Redesigning a minibinder against a DUF4286 family protein

The binder covered an exposed strand of the target, a DUF4286 family protein from Sodaliphilus pleomorphus, along with the helical surface beside it. All structures and binding changes described here came from computation, not measurement.

Target sequence: MIVFNTTFHVGEAHCQEFLAWLREEYVPRATAHGVLIHPRLHRIMGHRGADADGGVSYALQLEVASLGQLQRWNLAVGKDLMARMASRFGSRVVAFSTMMEKLEL

Starting binder sequence: LYILELYIKGPKSKLEEVDNLIIRIFLELAKKEGGPPALNPLPMLDDDGNVIIEVTLIANSKEAAEEFKERLEKALKELDGVTLEVAEETEESN

Computed backbone of the complex, before any changes:
């Protein structure tokens, strides 16, 4: 199982609007086809999450069975969602993704 | 918006170094006015056991996307066996 992690850095004045959009549009669309599942959202705390410009960082994690399925999801859904985010928020939100392998404990 | 898609091919042993370079260059540019707001580097293993990274950059302008590509090309020239190709460029009018 792969964890698709997206880190968002959000201008402090726009966090409420961003979180509403994330909950109402991004997550429902990202999970609509059952390819990406188990959404988890965290606010990143500490000196790296609350930088000098007052921005706030969030991590959204979604699970997917394989990199191949993630690639197809990105082509069908993911690119459009990131483009919509960029159009709506401009420079007030910066995002990048990383992939992690889910290990058993 | 300007959407830039790149393919980076290389040996599996270079994957982490290439991934770190991609993210580092993105973050340096994202700090600047007019910098790109979004990056998704998606690693895959091809049938021959090589690594392909499909990099999607969403930028606010063609110029910002070109700067990202140019910096990445320059950094990758220092890595043996690593190649970069432009897969697609799309201009969104929204």
């Amino acid at each position: 199982m792969i964890v698709f992690n997206t880190t968002f850095h959000v201008g402090e004045a726009h966090c409420q609007e961003f979180l509403a959009w994330l909950r109402e549009e991004y997550v429902p669309r990202a999970t609509a086809h059952g390819v990406l599942i188990h959404p988890r959202l965290h606010r990143i705390m500490g000196h790296r999450g609350a930088d000098a410009d007052g921005g706030v960082s969030y991590a959204l994690q979604l699970e997917v069975a394989s990199l191949g399925q993630l690639q197809r999801w990105n082509l069908a859904v993911g690119k459009d969602l990131m483009a919509r985010m960029a159009s709506r928020f401009g420079s007030r939100v910066v995002a990048f993704s990383t992939m992690m392998e889910k290990l058993e404990l | 918006l300007y959407i830039l898609e790149l393919y980076i091919k290389g040996p599996k042993s270079k994957l982490e170094e290439v991934d770190n370079l991609i993210i580092r260059i993105f973050l340096e540019l994202a700090k600047k006015e007019g910098g790109p707001p979004a990056l998704n580097p998606l690693p895959m293993l091809d049938d021959d056991g090589n690594v392909i990274i499909e990099v999607t950059l969403i930028a606010n302008s063609k110029e910002a996307a070109e700067e990202f590509k140019e910096r990445l090309e320059k950094a990758l020239k220092e890595l043996d066996g690593v190649t970069l190709e432009v897969a697609e460029e799309t201009e969104e009018s929204n």

The 94-residue binder's second strand paired with the target's through backbone hydrogen bonds to Ala95 and Ser97, while its first helix covered the target's Val94 and Phe96. Each mutant was built from and compared with the baseline, the best design up to that point.

1. Once Asn40→Tyr was made in the binder's second strand, the predicted interaction was severely undermined. Asparagine had hydrogen-bonded to the target's Asn74 and rested against Ser97. The mutant could not be docked reliably, perhaps because the ring was too large for this space.

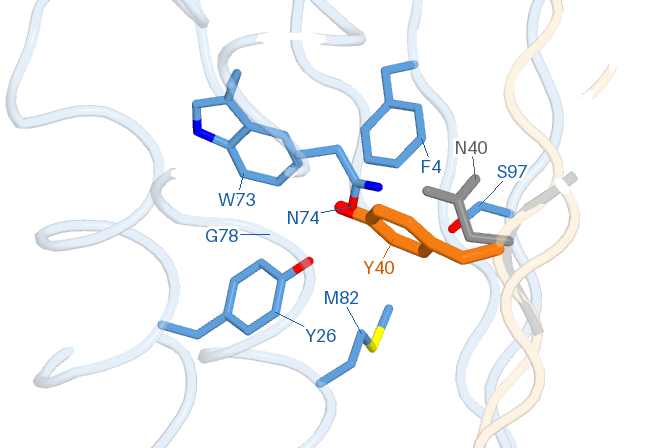
Asn40→Tyr near target Phe4, Asn74 and Ser97, with the old side chain gray, the new one orange and target residues blue. The close-ups each come from a single predicted structure, whose polar contacts are dashed; a bond that most other predictions lack is treated as absent in the text.

2. Pro37→Trp, earlier in that strand, gave a looser predicted binder. Tryptophan kept proline's contact with target Ala86 and backbone bond to Ala95, and also reached Gly90 and Ser91. Binder Asn40 gained target Met82, but Ile58 lost target Ala83, suggesting that the bulk disturbed the fit.

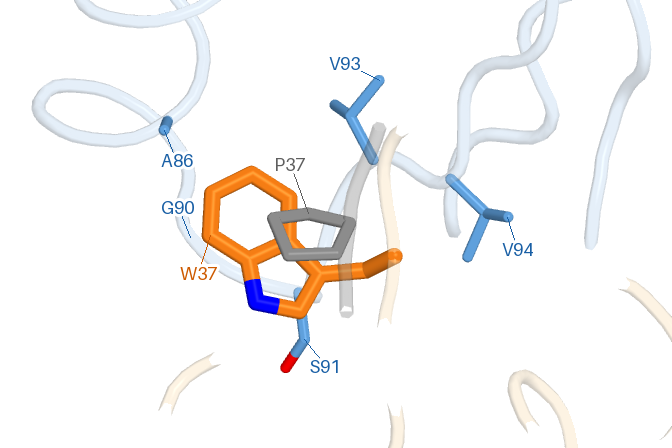
Pro37→Trp near target Ala86, Gly90 and Ser91.

3. With Pro41→Leu, binding was predicted to be disfavoured. This second-strand proline had only grazed target Ser97 and Met99. Leucine, which has the backbone NH that proline lacks, formed a backbone hydrogen bond with Ser97, so the contacts did not explain the loss.

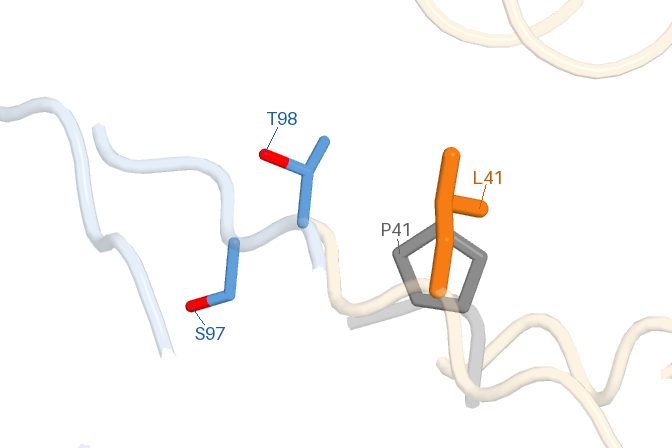
Pro41→Leu beside target Ser97 and Thr98.

4. The Met44→Tyr mutant's predicted grip was about the same as before. Both side chains lay against the target's helical Gln71, so this part of the second strand apparently tolerated a ring without benefiting.

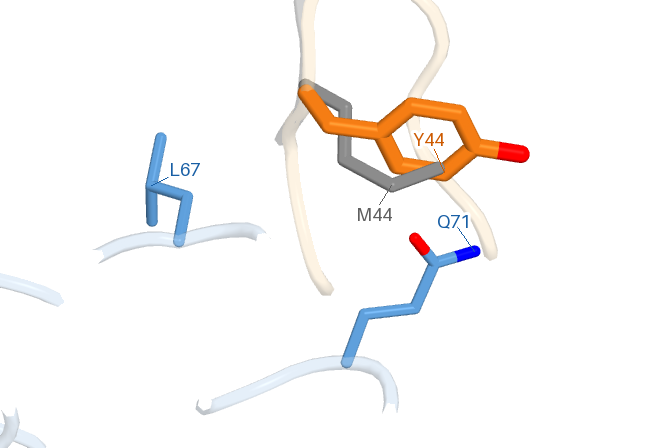
Met44→Tyr near target Leu67 and Gln71.

5. Once Pro37→Ala was made, the modelled interaction was strengthened, and this mutant became the baseline. The backbone bond to target Ala95 survived, although the Ala86 contact disappeared and binder Pro43 lost target Met99. Given the tryptophan result, a small residue may have let the strands settle together more comfortably.

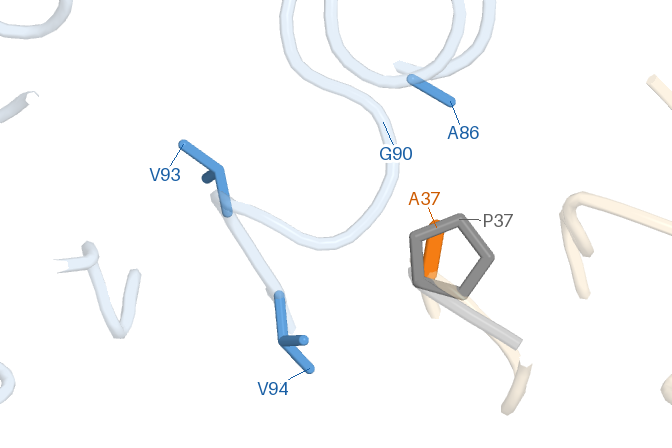
Pro37→Ala near target Ala86, Gly90 and Val94.

6. Asn40→Pro produced a binder expected to be weaker than the new baseline. Asparagine had touched target Phe4 and Ser97 and hydrogen-bonded to Asn74, whereas proline retained only Ser97. Its short, rigid ring probably filled the site poorly and may have strained the strand.

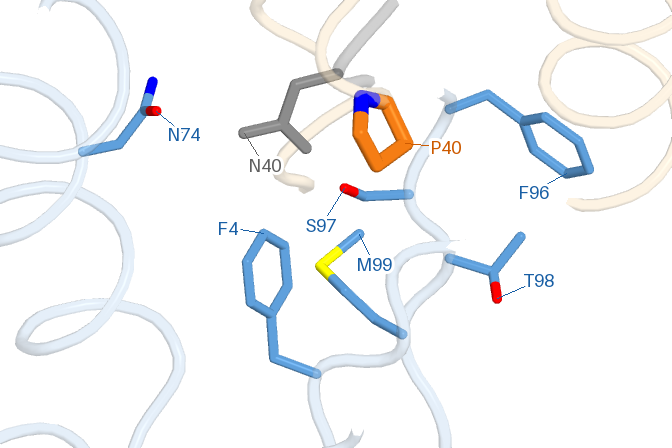
Asn40→Pro among target Phe4, Asn74 and Ser97.

7. Under Leu39→Tyr/Met44→Asn/Ile58→Met/Asn60→Phe, binding was predicted to be strongly disfavoured. Leu39 had paired with target Ala95 and Ser97 and touched Phe96, while Met44 had met Leu67 and Gln71. Third-strand Ile58 had covered target Met82 and Ala83, and loop residue Asn60 had skimmed Ala86, Gly90 and Ser91. No dependable binding arrangement emerged, and no single replacement could be blamed.

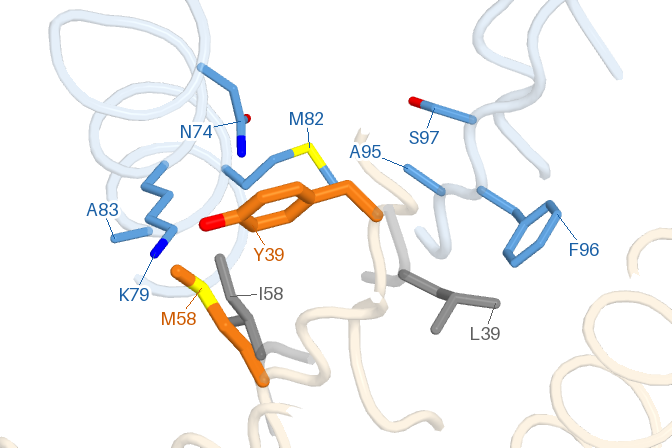
Leu39→Tyr and Ile58→Met near target Met82, Ala83, Ala95 and Phe96.

8. The Met44→Ile mutant's computed grip was tighter, and it was carried forward as the baseline. Isoleucine kept target Gln71 but gave up Leu67, so added contact was not the reason. Beta-branched side chains favour strand conformations, and this one may have steadied the binder's edge.

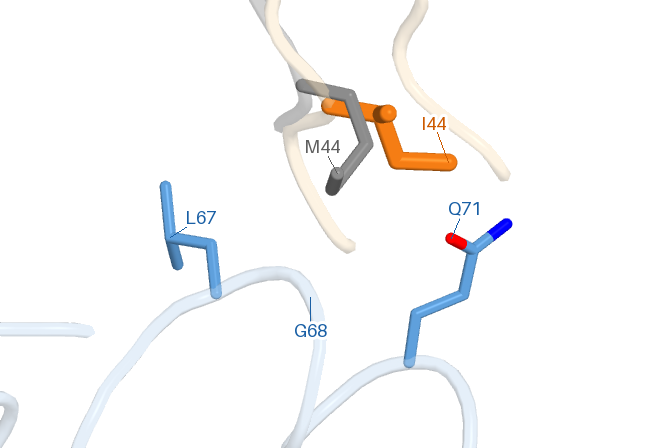
Met44→Ile near target Leu67 and Gln71.

9. Once Ala38→Ser was made, the predicted interaction was essentially preserved, and the baseline stood. Both small second-strand residues sat against target Met82, and the added hydroxyl brought no evident advantage.

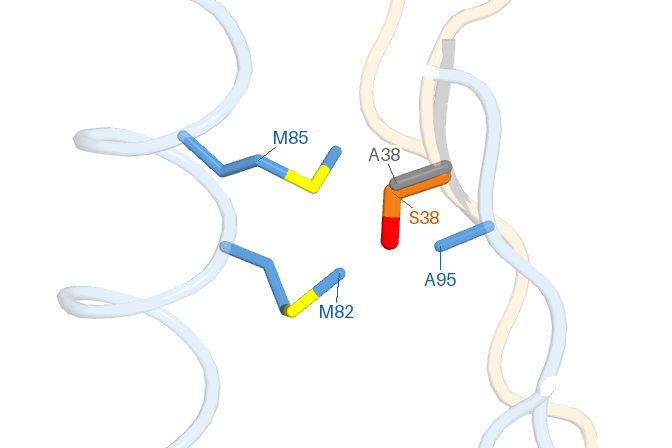
Ala38→Ser near target Met82, Met85 and Ala95.

10. Asn60→Tyr gave a binder modelled as about as tight as the baseline. Tyrosine turned the loop's glancing approach to target Ala86, Gly90 and Ser91 into real packing, and hydrogen-bonded to the backbone of the last two. At this rim, such bonds may merely have replaced bonds to water.

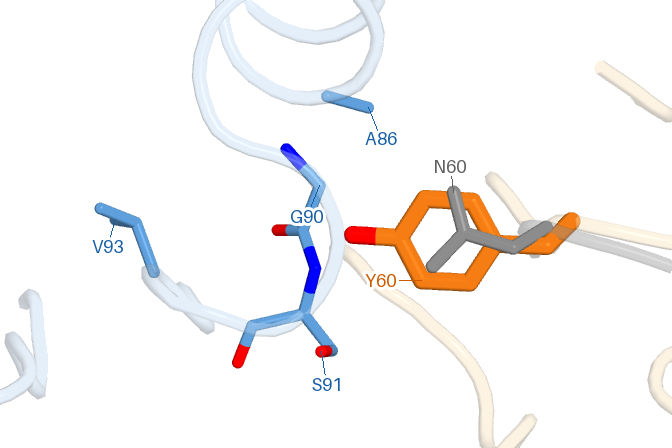
Asn60→Tyr near target Ala86, Gly90 and Ser91.

11. With Ala30→Val in the first helix, the modelled interaction was disfavoured. Both residues touched target Val94. Valine's extra methyl groups may have crowded that contact, and its branching suits a helix less well than alanine does.

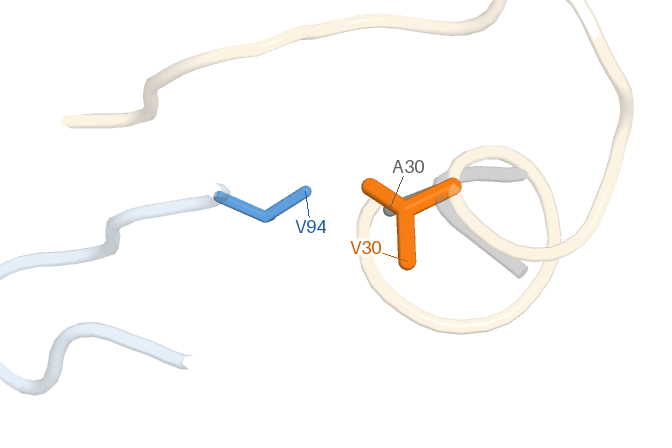
Ala30→Val facing target Val94.

12. The Ile44→His mutant's predicted grip was far looser. Histidine lost target Gln71 and found no lasting partner, although binder Asn40 gained target Phe4 and Leu42 gained Asn74. Since tyrosine had been tolerated, the trouble was more likely this polar ring's failure to pack than its size.

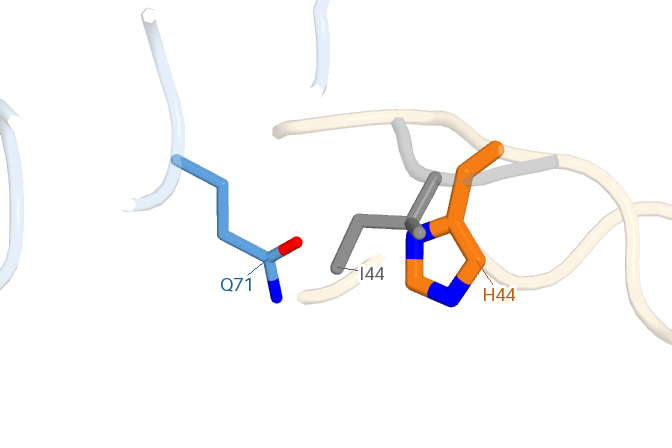
Ile44→His near target Gln71.

13. Once Leu1→Lys was made in the first strand, the computed interaction was greatly weakened. Leucine had covered target Ala83, Ala86 and Ser87. Lysine lost Ala83, and a new hydrogen bond from binder Asn94 to target Ser87 did not compensate. A charged side chain probably suited this alanine-rich patch poorly.

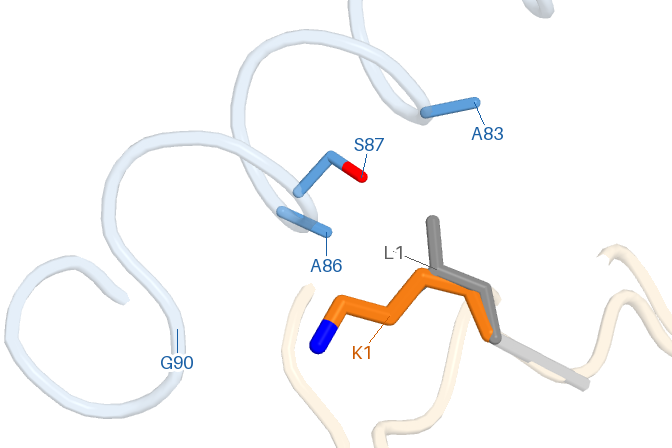
Leu1→Lys near target Ala83, Ala86 and Ser87.

14. Glu54→Ala, in the third strand, yielded a binder predicted to be about as tight as the baseline. Glutamate had only brushed target Gln71, and alanine made no consistent contact, so there was apparently little to lose.

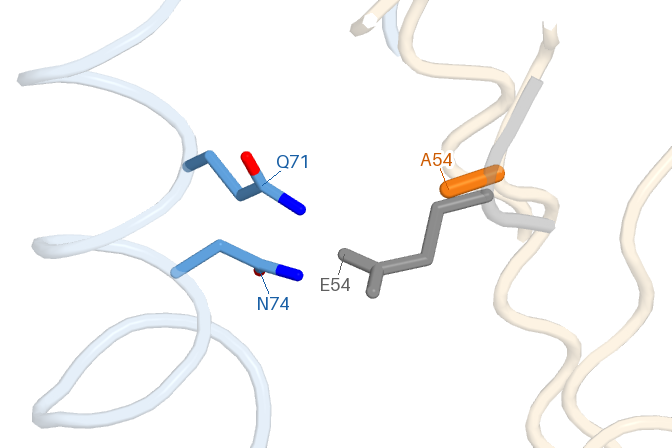
Glu54→Ala near target Gln71 and Asn74.

15. Under Pro43→Ser, binding was expected to be heavily disfavoured. This second-strand proline had rested on target Met99, whereas serine scarcely reached Met99 or Leu67. Binder Asn40 again gained target Phe4, and Leu42 gained Asn74, but losing a rigid, nonpolar ring probably mattered more.

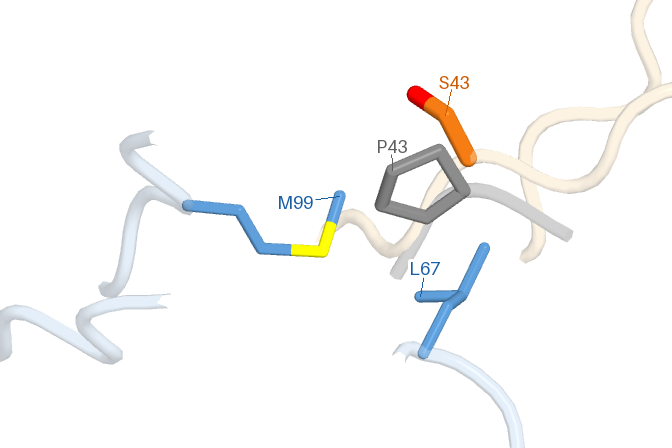
Pro43→Ser near target Leu67 and Met99.

16. The Ala38→Ser/Leu39→Val/Asn40→Ile/Ile58→Val mutant's predicted grip was tighter, making it the baseline. Ser38 touched target Ala95 as well as Met82, and Val39 kept both backbone partners and Phe96. Ile40 traded the hydrogen bond to target Asn74 for packing on Phe4, retaining Ser97, while binder Thr56 now bonded to Asn74. Val58 kept target Met82 but not Ala83, and binder Phe26 lost target Val94. Branched residues may have suited the paired strand, but the gain could be assigned only to the set; Ala38→Ser alone had been neutral.

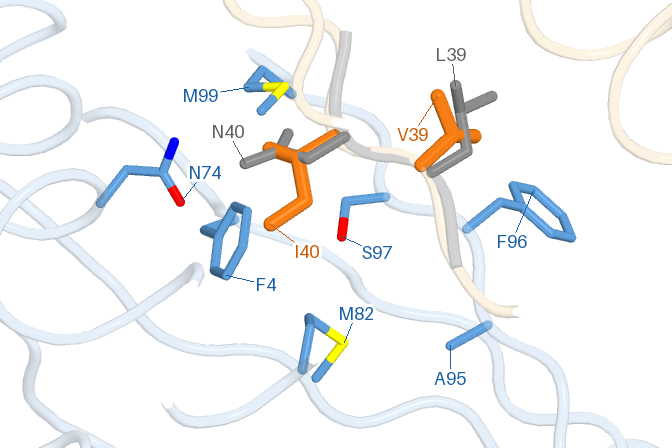
Asn40→Ile and Leu39→Val near target Phe4, Asn74, Phe96 and Ser97.

17. Once Phe26→Tyr was made in the binder's first helix, the predicted interaction was undermined. Tyrosine retained packing on target Ala95 and Phe96 and added a hydrogen bond to the Ala95 backbone. Burying a hydroxyl beside the paired strands may have cost more than that bond returned.

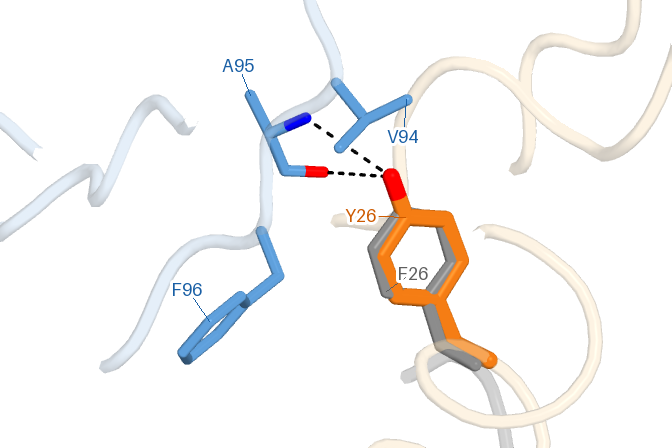
Phe26→Tyr near target Val94, Ala95 and Phe96.

The best design overall was mutant 16, carrying Pro37→Ala/Ala38→Ser/Leu39→Val/Asn40→Ile/Met44→Ile/Ile58→Val. Its interface was modelled with confidence, and its predicted binding was far better than the starting design's.

Final binder sequence: LYILELYIKGPKSKLEEVDNLIIRIFLELAKKEGGPASVIPLPILDDDGNVIIEVTLVANSKEAAEEFKERLEKALKELDGVTLEVAEETEESN

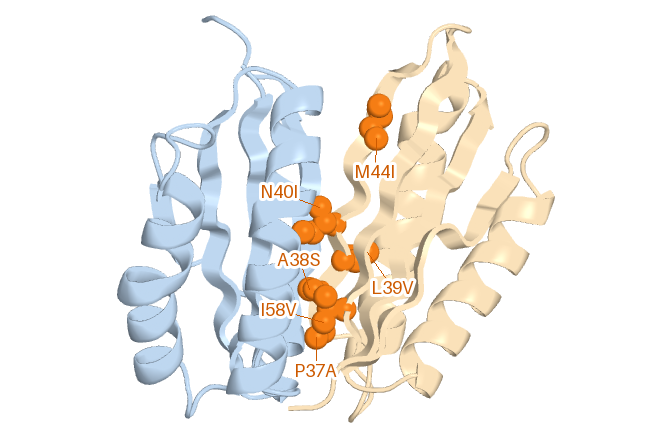
The final complex, with the target pale blue, the binder pale orange and side chains that differ from the start as orange spheres.

The predictions favoured a binder that paired with target Ala95 and Ser97 through the backbone of positions 37 and 39. Alanine suited 37, and alanine or serine suited 38. Compact, branched residues at 39, 40 and 58 worked as a group. Proline was preferred at 41 and 43, and isoleucine at 44, against target Gln71. Around this strand, the models favoured nonpolar cover: binder Phe26 on target Phe96, Ala30 on Val94, and Leu1 on Ala83 and Ala86. Binder Ile23, Leu27 and Leu42 also packed at the interface, and Glu5 formed a salt bridge with target Lys79, but none of these was varied.

The replacements to avoid, by these predictions, were large rings at 37 or 40, proline at 40, valine at 30, lysine at 1, and polar substitutes such as Tyr26, Ser43 and His44. The changes at 54 and 60 mattered little, and an extra hydrogen bond was not enough by itself to improve modelled binding.